# Fitting a nanobody to a BlaI/MecI/CopY family regulator

An arginine sits in the middle of a strand on the target, a BlaI/MecI/CopY family transcriptional regulator from Actinomycetota. It offers a binder both a positive charge and a backbone available for hydrogen bonding.

Target sequence: MAKKPVLEMKIMDILWDAGTGLTPGEVRDRMGVEHQVAYTTVMTVMVRLLKKGRLARTRRGRAYSYEPTENRAEYVARRMEELLHAAGDRSTALARFLENLSASERHDVRRALDEQ

Starting nanobody: QVQLVESGGGSVQAGGSLRLSCVASGDTLSSRPMGWFRQAPGKEREGVAALRAPTGHTYYADSVKGRFTVSLDNAKNTVYLQMNSLKPEDTALYYCAAAPFPGVISLVAEDYGYWGQGTQVTVSA

Folding the sequences together gives this model.
């Protein structure tokens, strides 16, 4: 059985890959066949993600269709910001992060900053 | 207790524009998800647009994307629905709604706990 954080991330990955809104049944169907998670569990987690503001929903027929409020890059950027705020010493955390980038990643960061 | 009052409805020819306003009292809108809904005669109420303050994330029904824009003016405690390129199919009673919990972005009426009285929009061919 998937743990709660693993299940939330699995659901988000499915929704990001879909590129369109999905119902809980459609999400469950895409999880694969090995010891599938119960429909009600998928629905409960998706409602929780809605209440956290990570999903939006609309009615589609008699079901609700859910889609992410952030694309994958937006989510990762927000998580990076949260980690920086938690760091205490942001300057040190940023320096260490930049030291571990590849040359191409450093180039991408420089280009992004220059395009500000 | 949040009280919501819509205004700005009226009659317009197809292709025209209207701006709906929803003024809140009793609480600030900057902390609450807001939604616009509509109900045409003989149809169920449907979600049109949603906005999550303070992040400004918006979500629209497919039928109005590119034509309608929801926005918030914190200073006036007012949410707007700018409706452009109006079609006869947009004719409906339009409602403003607020969710009881922060973070929700939804076009599902059941996610909302506070409702305005509605303002009529009529679009003639």

Numbering runs sequentially along each chain, without an antibody scheme. That arginine is target Arg57, and the nanobody's CDR3 loop lies along it while CDR2 meets neighboring residues. Each trial applies one or more swaps to the running best, initially the starting nanobody. However believable they look, all structures and binding effects here are computed, not measured.

## Trial 1: tyrosine 59 to alanine, proline 102 to valine, glycine 103 to tyrosine

In CDR2, Tyr59 rests on target Ala56, Arg57 and Glu67. In CDR3, Pro102 grazes target Lys51, and Gly103 grazes target Leu50, Lys51 and Gly53. The swaps are predicted to destabilize the complex greatly, leaving no reliable pose. Losing the ring and crowding the loop could both contribute.

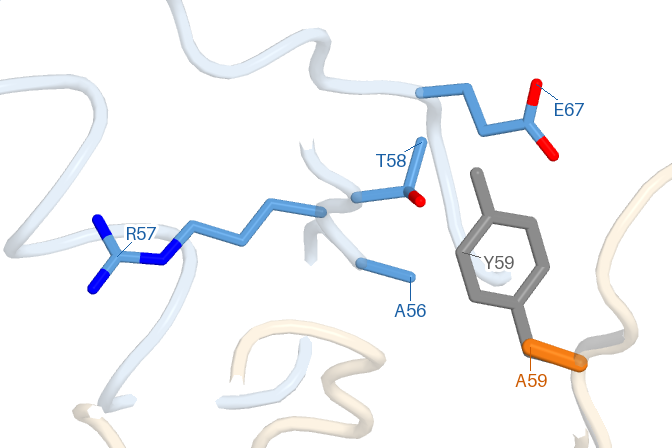
Tyrosine 59 to alanine, overlaid on the earlier pose, with the old side chain gray, the new one orange, and target Ala56, Arg57, Thr58 and Glu67 blue. The close-ups each come from a single predicted structure, whose polar contacts are dashed; the description keeps to bonds found in a majority of the models.

## Trial 2: proline 100 to serine

Pro100, in CDR3, has no lasting contact with the target. Its replacement is predicted to stabilize the complex and enters the running best. Ser100 makes no lasting contact either, so the benefit is presumably indirect: releasing proline's backbone constraint may let the loop settle.

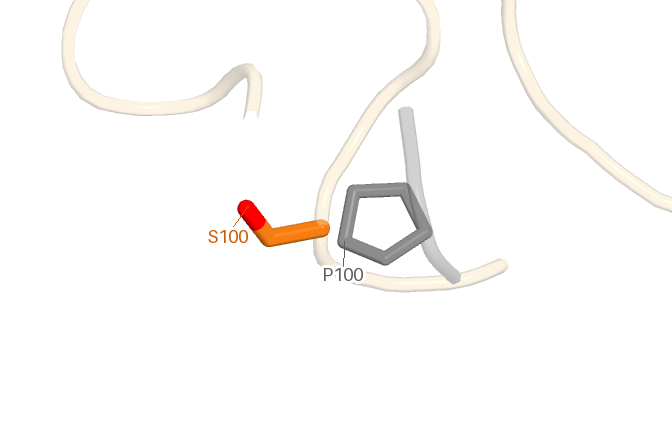
Proline 100 to serine, with no target residue near enough to show.

## Trial 3: phenylalanine 101 to glutamine, leucine 107 to tyrosine, aspartate 111 to serine

Within CDR3, Phe101 leans on target Lys51. Leu107 pairs its backbone with target Arg57 and touches target Thr58, while Asp111 forms a salt bridge with that arginine. A large destabilization is predicted, with no dependable pose. Serine cannot replace the lost charge, though that is only one possible cause.

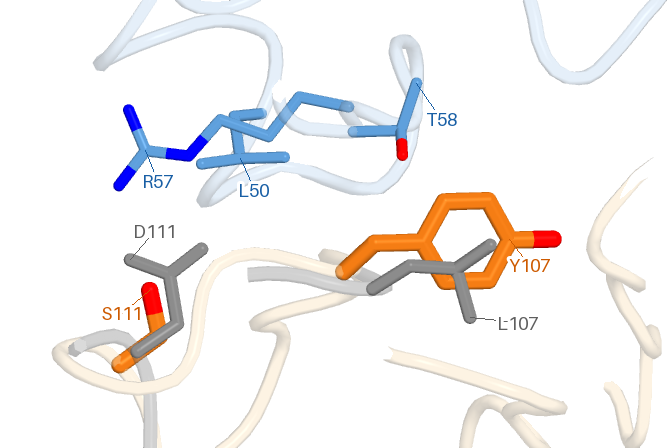
Leucine 107 to tyrosine and aspartate 111 to serine, overlaid on the earlier pose near target Leu50, Arg57 and Thr58.

## Trial 4: histidine 57 to leucine, phenylalanine 101 to arginine, proline 102 to phenylalanine

His57 of CDR2 brushes target Thr69, Phe101 lies against target Lys51, and Pro102 now has no regular partner. This set is predicted to destabilize the complex severely, and its placement is uncertain. An arginine near the target's lysine might be repelled, but the swaps cannot be separated.

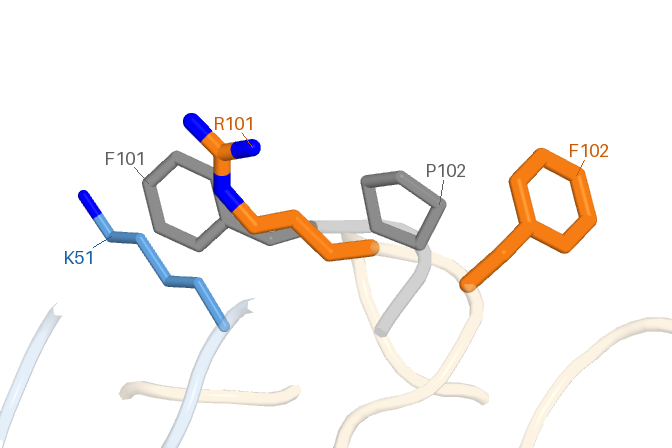
Phenylalanine 101 to arginine and proline 102 to phenylalanine beside target Lys51.

## Trial 5: valine 104 to leucine

Val104 of CDR3 only skims Leu50 and Lys51 on the target's helix. Leucine here is predicted to destabilize the complex, although it now presses against target Leu50. The extra contact does not explain the loss; perhaps the longer side chain displaces the loop.

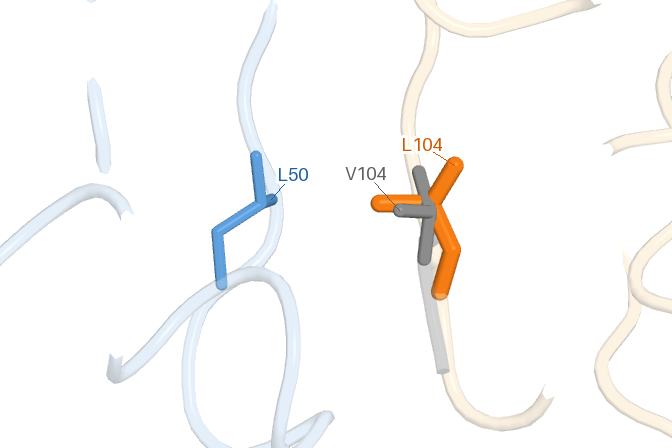
Valine 104 to leucine beside target Leu50.

## Trial 6: isoleucine 105 to phenylalanine, valine 108 to lysine, aspartate 111 to tryptophan

In CDR3, Ile105 touches target Ala56 and Thr69 and pairs its backbone with target Arg57. Val108 nestles against target Arg57, Thr58 and Tyr64, and Asp111 holds its salt bridge. The prediction is a far less stable complex with no credible pose. Added bulk may interfere, as may a more positive loop facing the target's arginines.

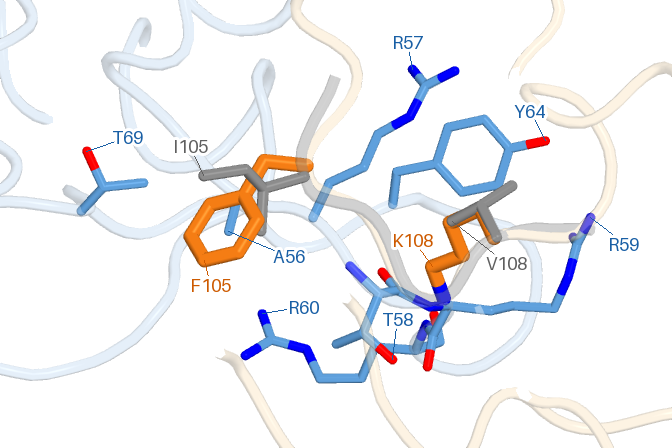
Isoleucine 105 to phenylalanine and valine 108 to lysine, overlaid on the earlier pose near target Ala56, Arg57, Thr58 and Tyr64.

## Trial 7: isoleucine 105 to valine, valine 108 to phenylalanine

Ile105 covers target Ala56 and Thr69, and Val108 meets target Arg57, Thr58 and Tyr64. Shrinking one and enlarging the other is predicted to destabilize the complex sharply. No trustworthy pose emerges. The ring may be too large for valine's place, but this pair alone cannot establish that.

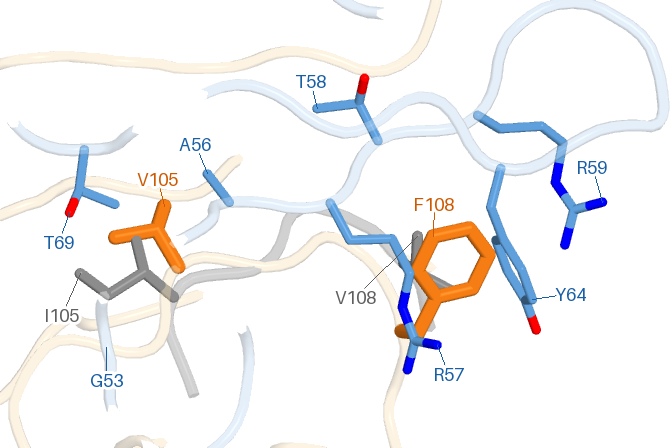
Isoleucine 105 to valine and valine 108 to phenylalanine near target Ala56, Arg57, Thr58 and Tyr64.

## Trial 8: tyrosine 59 to glutamate, glycine 103 to phenylalanine, valine 108 to methionine

Besides its packing, Tyr59 now hydrogen-bonds to target Glu67. Gly103 makes a backbone hydrogen bond with target Gly53, and Val108 keeps its three partners. Strong destabilization is predicted, and the pose is unresolved. Glutamate could repel target Glu67, while both other swaps demand more room.

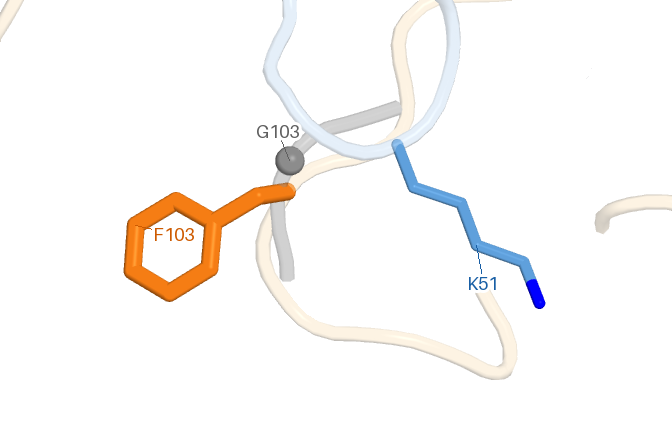
Glycine 103 to phenylalanine, overlaid on the earlier pose beside target Lys51.

## Trial 9: valine 108 to isoleucine

Val108 sits against target Arg57, Thr58 and Tyr64, and isoleucine adds just one carbon. The swap is predicted to destabilize the complex greatly. Ile108 retains those partners and adds target Arg59, so lost contacts cannot be the explanation. A tight space seems plausible, consistent with the results of variants carrying lysine, phenylalanine or methionine here.

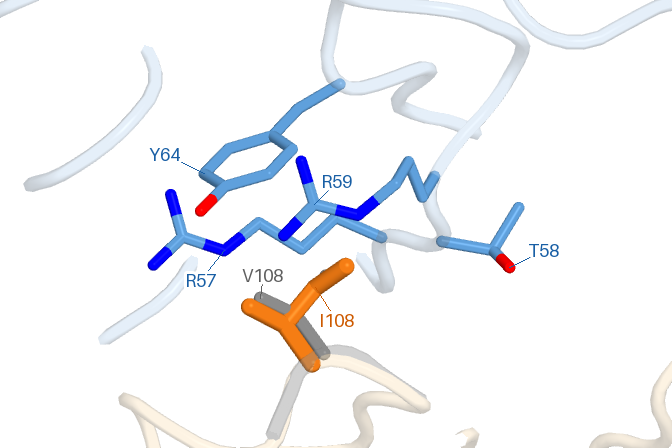
Valine 108 to isoleucine among target Arg57, Thr58, Arg59 and Tyr64.

## Trial 10: arginine 52 to lysine, glycine 103 to alanine, leucine 107 to proline

Arg52 of CDR2 lightly touches target Gly53. The backbones of Gly103 and Leu107 bond to target Gly53 and Arg57, respectively. Together the swaps are predicted to destabilize the complex heavily, and no convincing pose remains. Proline lacks an amide hydrogen and could disrupt the backbone pairing.

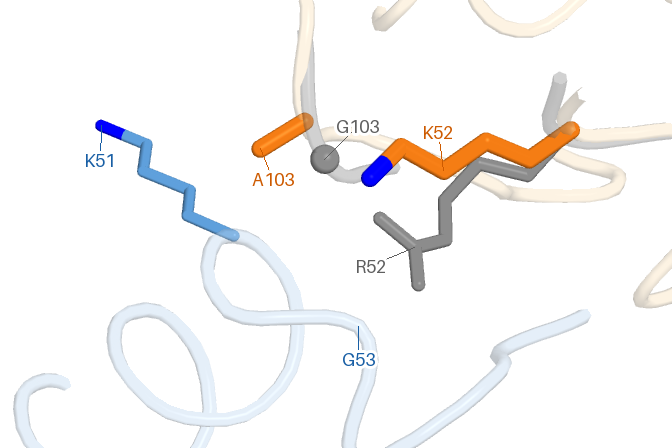
Glycine 103 to alanine and arginine 52 to lysine, overlaid on the earlier pose near target Lys51 and Gly53.

## Trial 11: serine 106 to tryptophan

Ser106 of CDR3 makes only glancing contact with target Arg57. Tryptophan is predicted to destabilize the complex severely, leaving its arrangement uncertain. Wedged between two residues that pair with the target's strand, this position probably lacks room for a large ring.

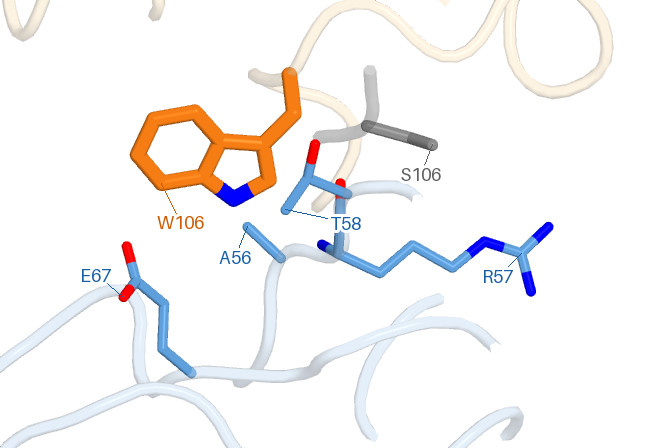
Serine 106 to tryptophan near target Ala56, Arg57, Thr58 and Glu67.

## Trial 12: glycine 103 to serine, valine 104 to tyrosine

Gly103 bonds through its backbone to target Gly53, while Val104 skims target Leu50 and Lys51. The pair is predicted to destabilize the complex greatly, with no reliable placement. As with leucine at 104, extra bulk may be unwelcome, or the loop may need glycine's flexibility.

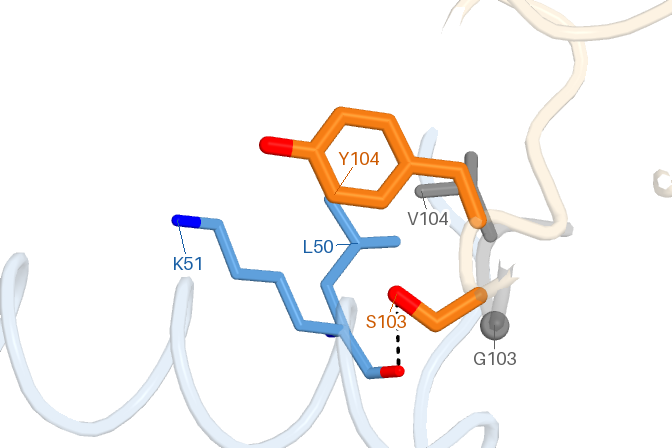
Valine 104 to tyrosine and glycine 103 to serine beside target Leu50 and Lys51.

## Trial 13: histidine 57 to tyrosine, phenylalanine 101 to serine

His57 just reaches target Thr69, and Phe101 rests on target Lys51. These swaps are predicted to stabilize the complex, and both join the running best.

Tyr57 now packs against target Thr69, whereas Ser101 has no steady partner. Binder Val104 settles onto target Lys51 and binder Tyr59 onto target Thr58. Meanwhile, Tyr59 loses its hydrogen bond to target Glu67, and Ile105 leaves target Thr69. The longer aromatic side chain and slimmer loop may fit better, but neither swap can be credited alone.

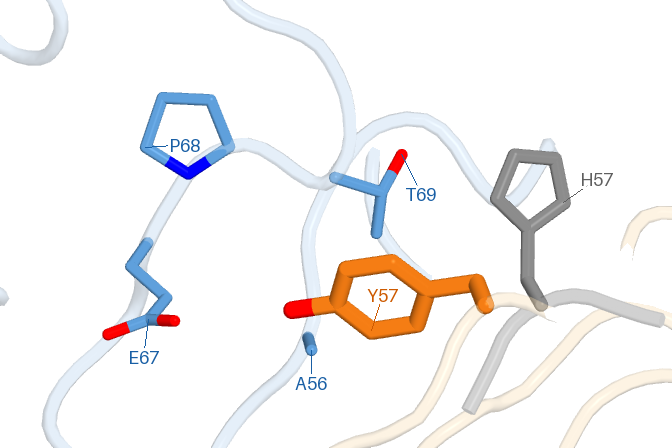
Histidine 57 to tyrosine near target Ala56, Glu67, Pro68 and Thr69.

## Trial 14: serine 31 to arginine, glycine 103 to leucine, isoleucine 105 to valine

Ser31 of CDR1 has no regular target contact. Gly103 grazes target Leu50, Lys51 and Gly53, while Ile105 touches target Ala56 and pairs with target Arg57. The complex is predicted to be greatly destabilized. The pose shifts, and none of the new residues holds a steady contact. Val104 leaves target Lys51, and binder Glu110 loses its salt bridge to target Arg59. Crowding at 103 would fit every replacement tried there, though none is isolated.

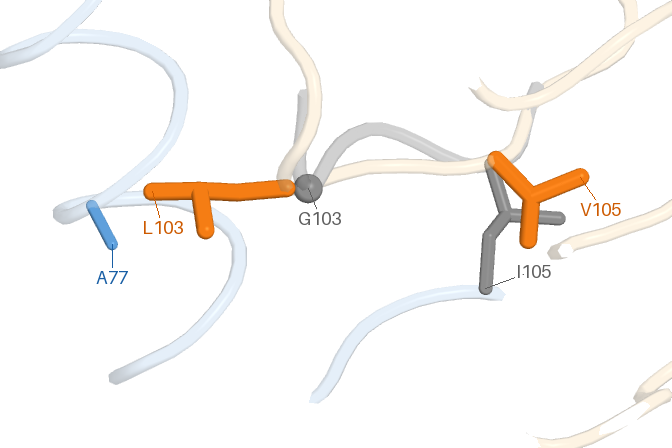
Isoleucine 105 to valine and glycine 103 to leucine near target Ala77, with the old binder overlaid on the new pose.

## Trial 15: isoleucine 105 to valine

Ile105 packs against target Ala56 and pairs its backbone with target Arg57. Valine is predicted to leave stability essentially unchanged, so the running best stands. Both contacts survive, suggesting that the extra carbon is dispensable and that the accompanying swaps drove the losses in trials 7 and 14.

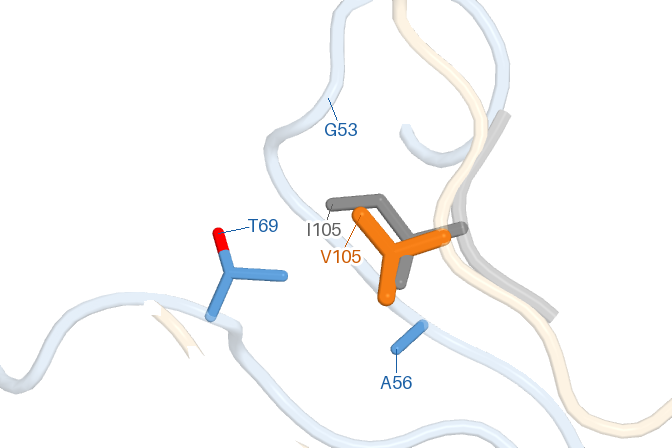
Isoleucine 105 to valine near target Gly53, Ala56 and Thr69.

## Trial 16: arginine 52 to histidine, serine 106 to tryptophan, aspartate 111 to glutamate

Arg52 hydrogen-bonds to the backbone of target Gly53. Ser106 brushes target Arg57, with which Asp111 forms its salt bridge. Major destabilization is predicted, without a dependable pose. Trp106 alone did as much in trial 11, so little can be inferred about the other swaps.

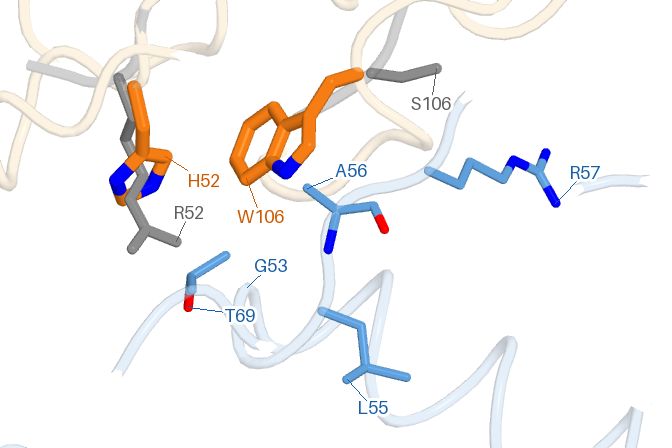
Serine 106 to tryptophan and arginine 52 to histidine, overlaid on the earlier pose near target Gly53, Ala56 and Arg57.

## Trial 17: proline 54 to serine, isoleucine 105 to valine, alanine 109 to proline

Neither Pro54 in CDR2 nor Ala109 in CDR3 has a lasting target contact; Ile105 engages target Ala56 and Arg57. The combination is predicted to stabilize the complex and becomes the running best. Contacts at these positions stay the same and do not explain the gain. Since valine alone was neutral, moving a proline out of one loop and adding one to another may favor the bound shape.

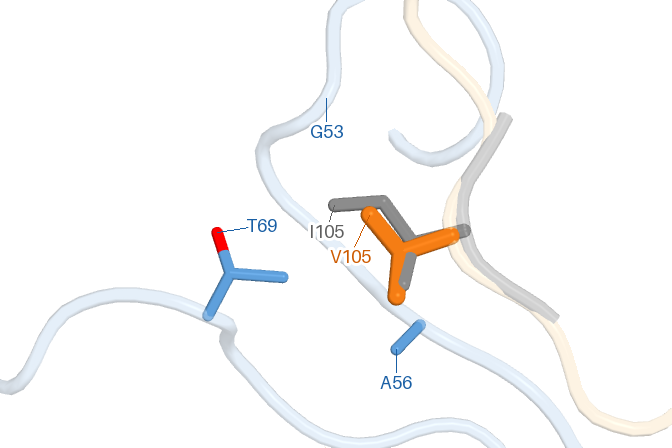
Isoleucine 105 to valine alongside target Gly53, Ala56 and Thr69.

## Trial 18: arginine 52 to glutamine, tyrosine 59 to serine, aspartate 111 to glutamine

Arg52 touches and hydrogen-bonds to target Gly53, Tyr59 spans target Ala56, Arg57, Thr58 and Glu67, and Asp111 pairs with target Arg57. Replacing them is predicted to destabilize the complex greatly, and no secure pose is found. Removing a ring and a salt bridge together probably costs too much.

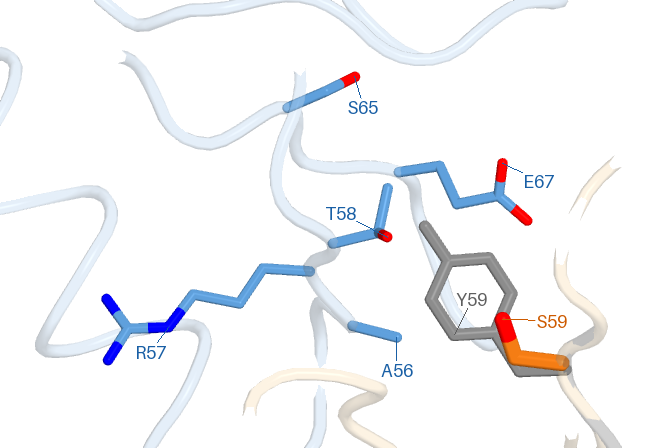
Tyrosine 59 to serine, overlaid on the earlier pose near target Ala56, Arg57, Thr58 and Glu67.

## The resulting design

The overall best comes from trial 17 and carries Ser54, Tyr57, Ser100, Ser101, Val105 and Pro109. Its modelled interface is confident, and the complex is predicted to be far more stable than at the start.

Final nanobody: QVQLVESGGGSVQAGGSLRLSCVASGDTLSSRPMGWFRQAPGKEREGVAALRASTGYTYYADSVKGRFTVSLDNAKNTVYLQMNSLKPEDTALYYCAAASSPGVVSLVPEDYGYWGQGTQVTVSA

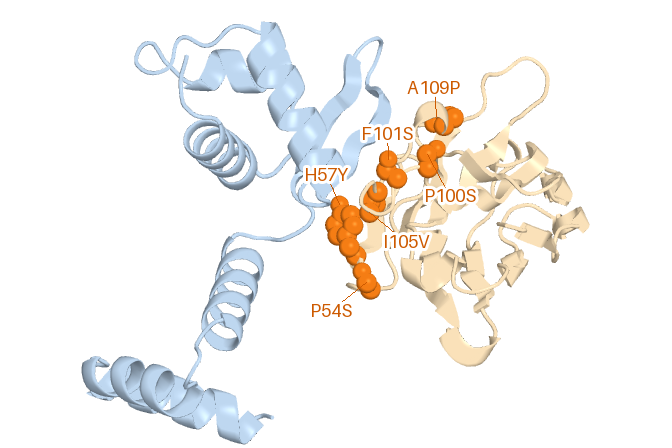
The whole final complex, with the target pale blue, the binder pale orange and the changed side chains as orange spheres.

## What this target wants

The predictions favor a CDR3 that pairs with the backbone of target Arg57 through binder positions 105 and 107. Aliphatic side chains line this stretch: valine at 104 against the helix, valine or isoleucine at 105, leucine at 107 and valine at 108. Acidic Glu110 and Asp111 meet target Arg59 and Arg57.

In CDR2, the favored design uses Arg52 to bond to target Gly53 and two tyrosines to cover the strands. Binder Tyr59 spreads across target Ala56, Arg57, Thr58 and Glu67, while binder Tyr57 packs on target Ala56 and Thr69 and hydrogen-bonds to target Glu67.

The clearest predicted penalties come from added bulk at binder positions 104, 106 and 108. Replacing Arg52, Tyr59, Gly103, Leu107 or Asp111 also looks risky, though each changes only in combination. Keep that core compact, and explore the loop positions around it, where the predictions favor changes even without direct target contact.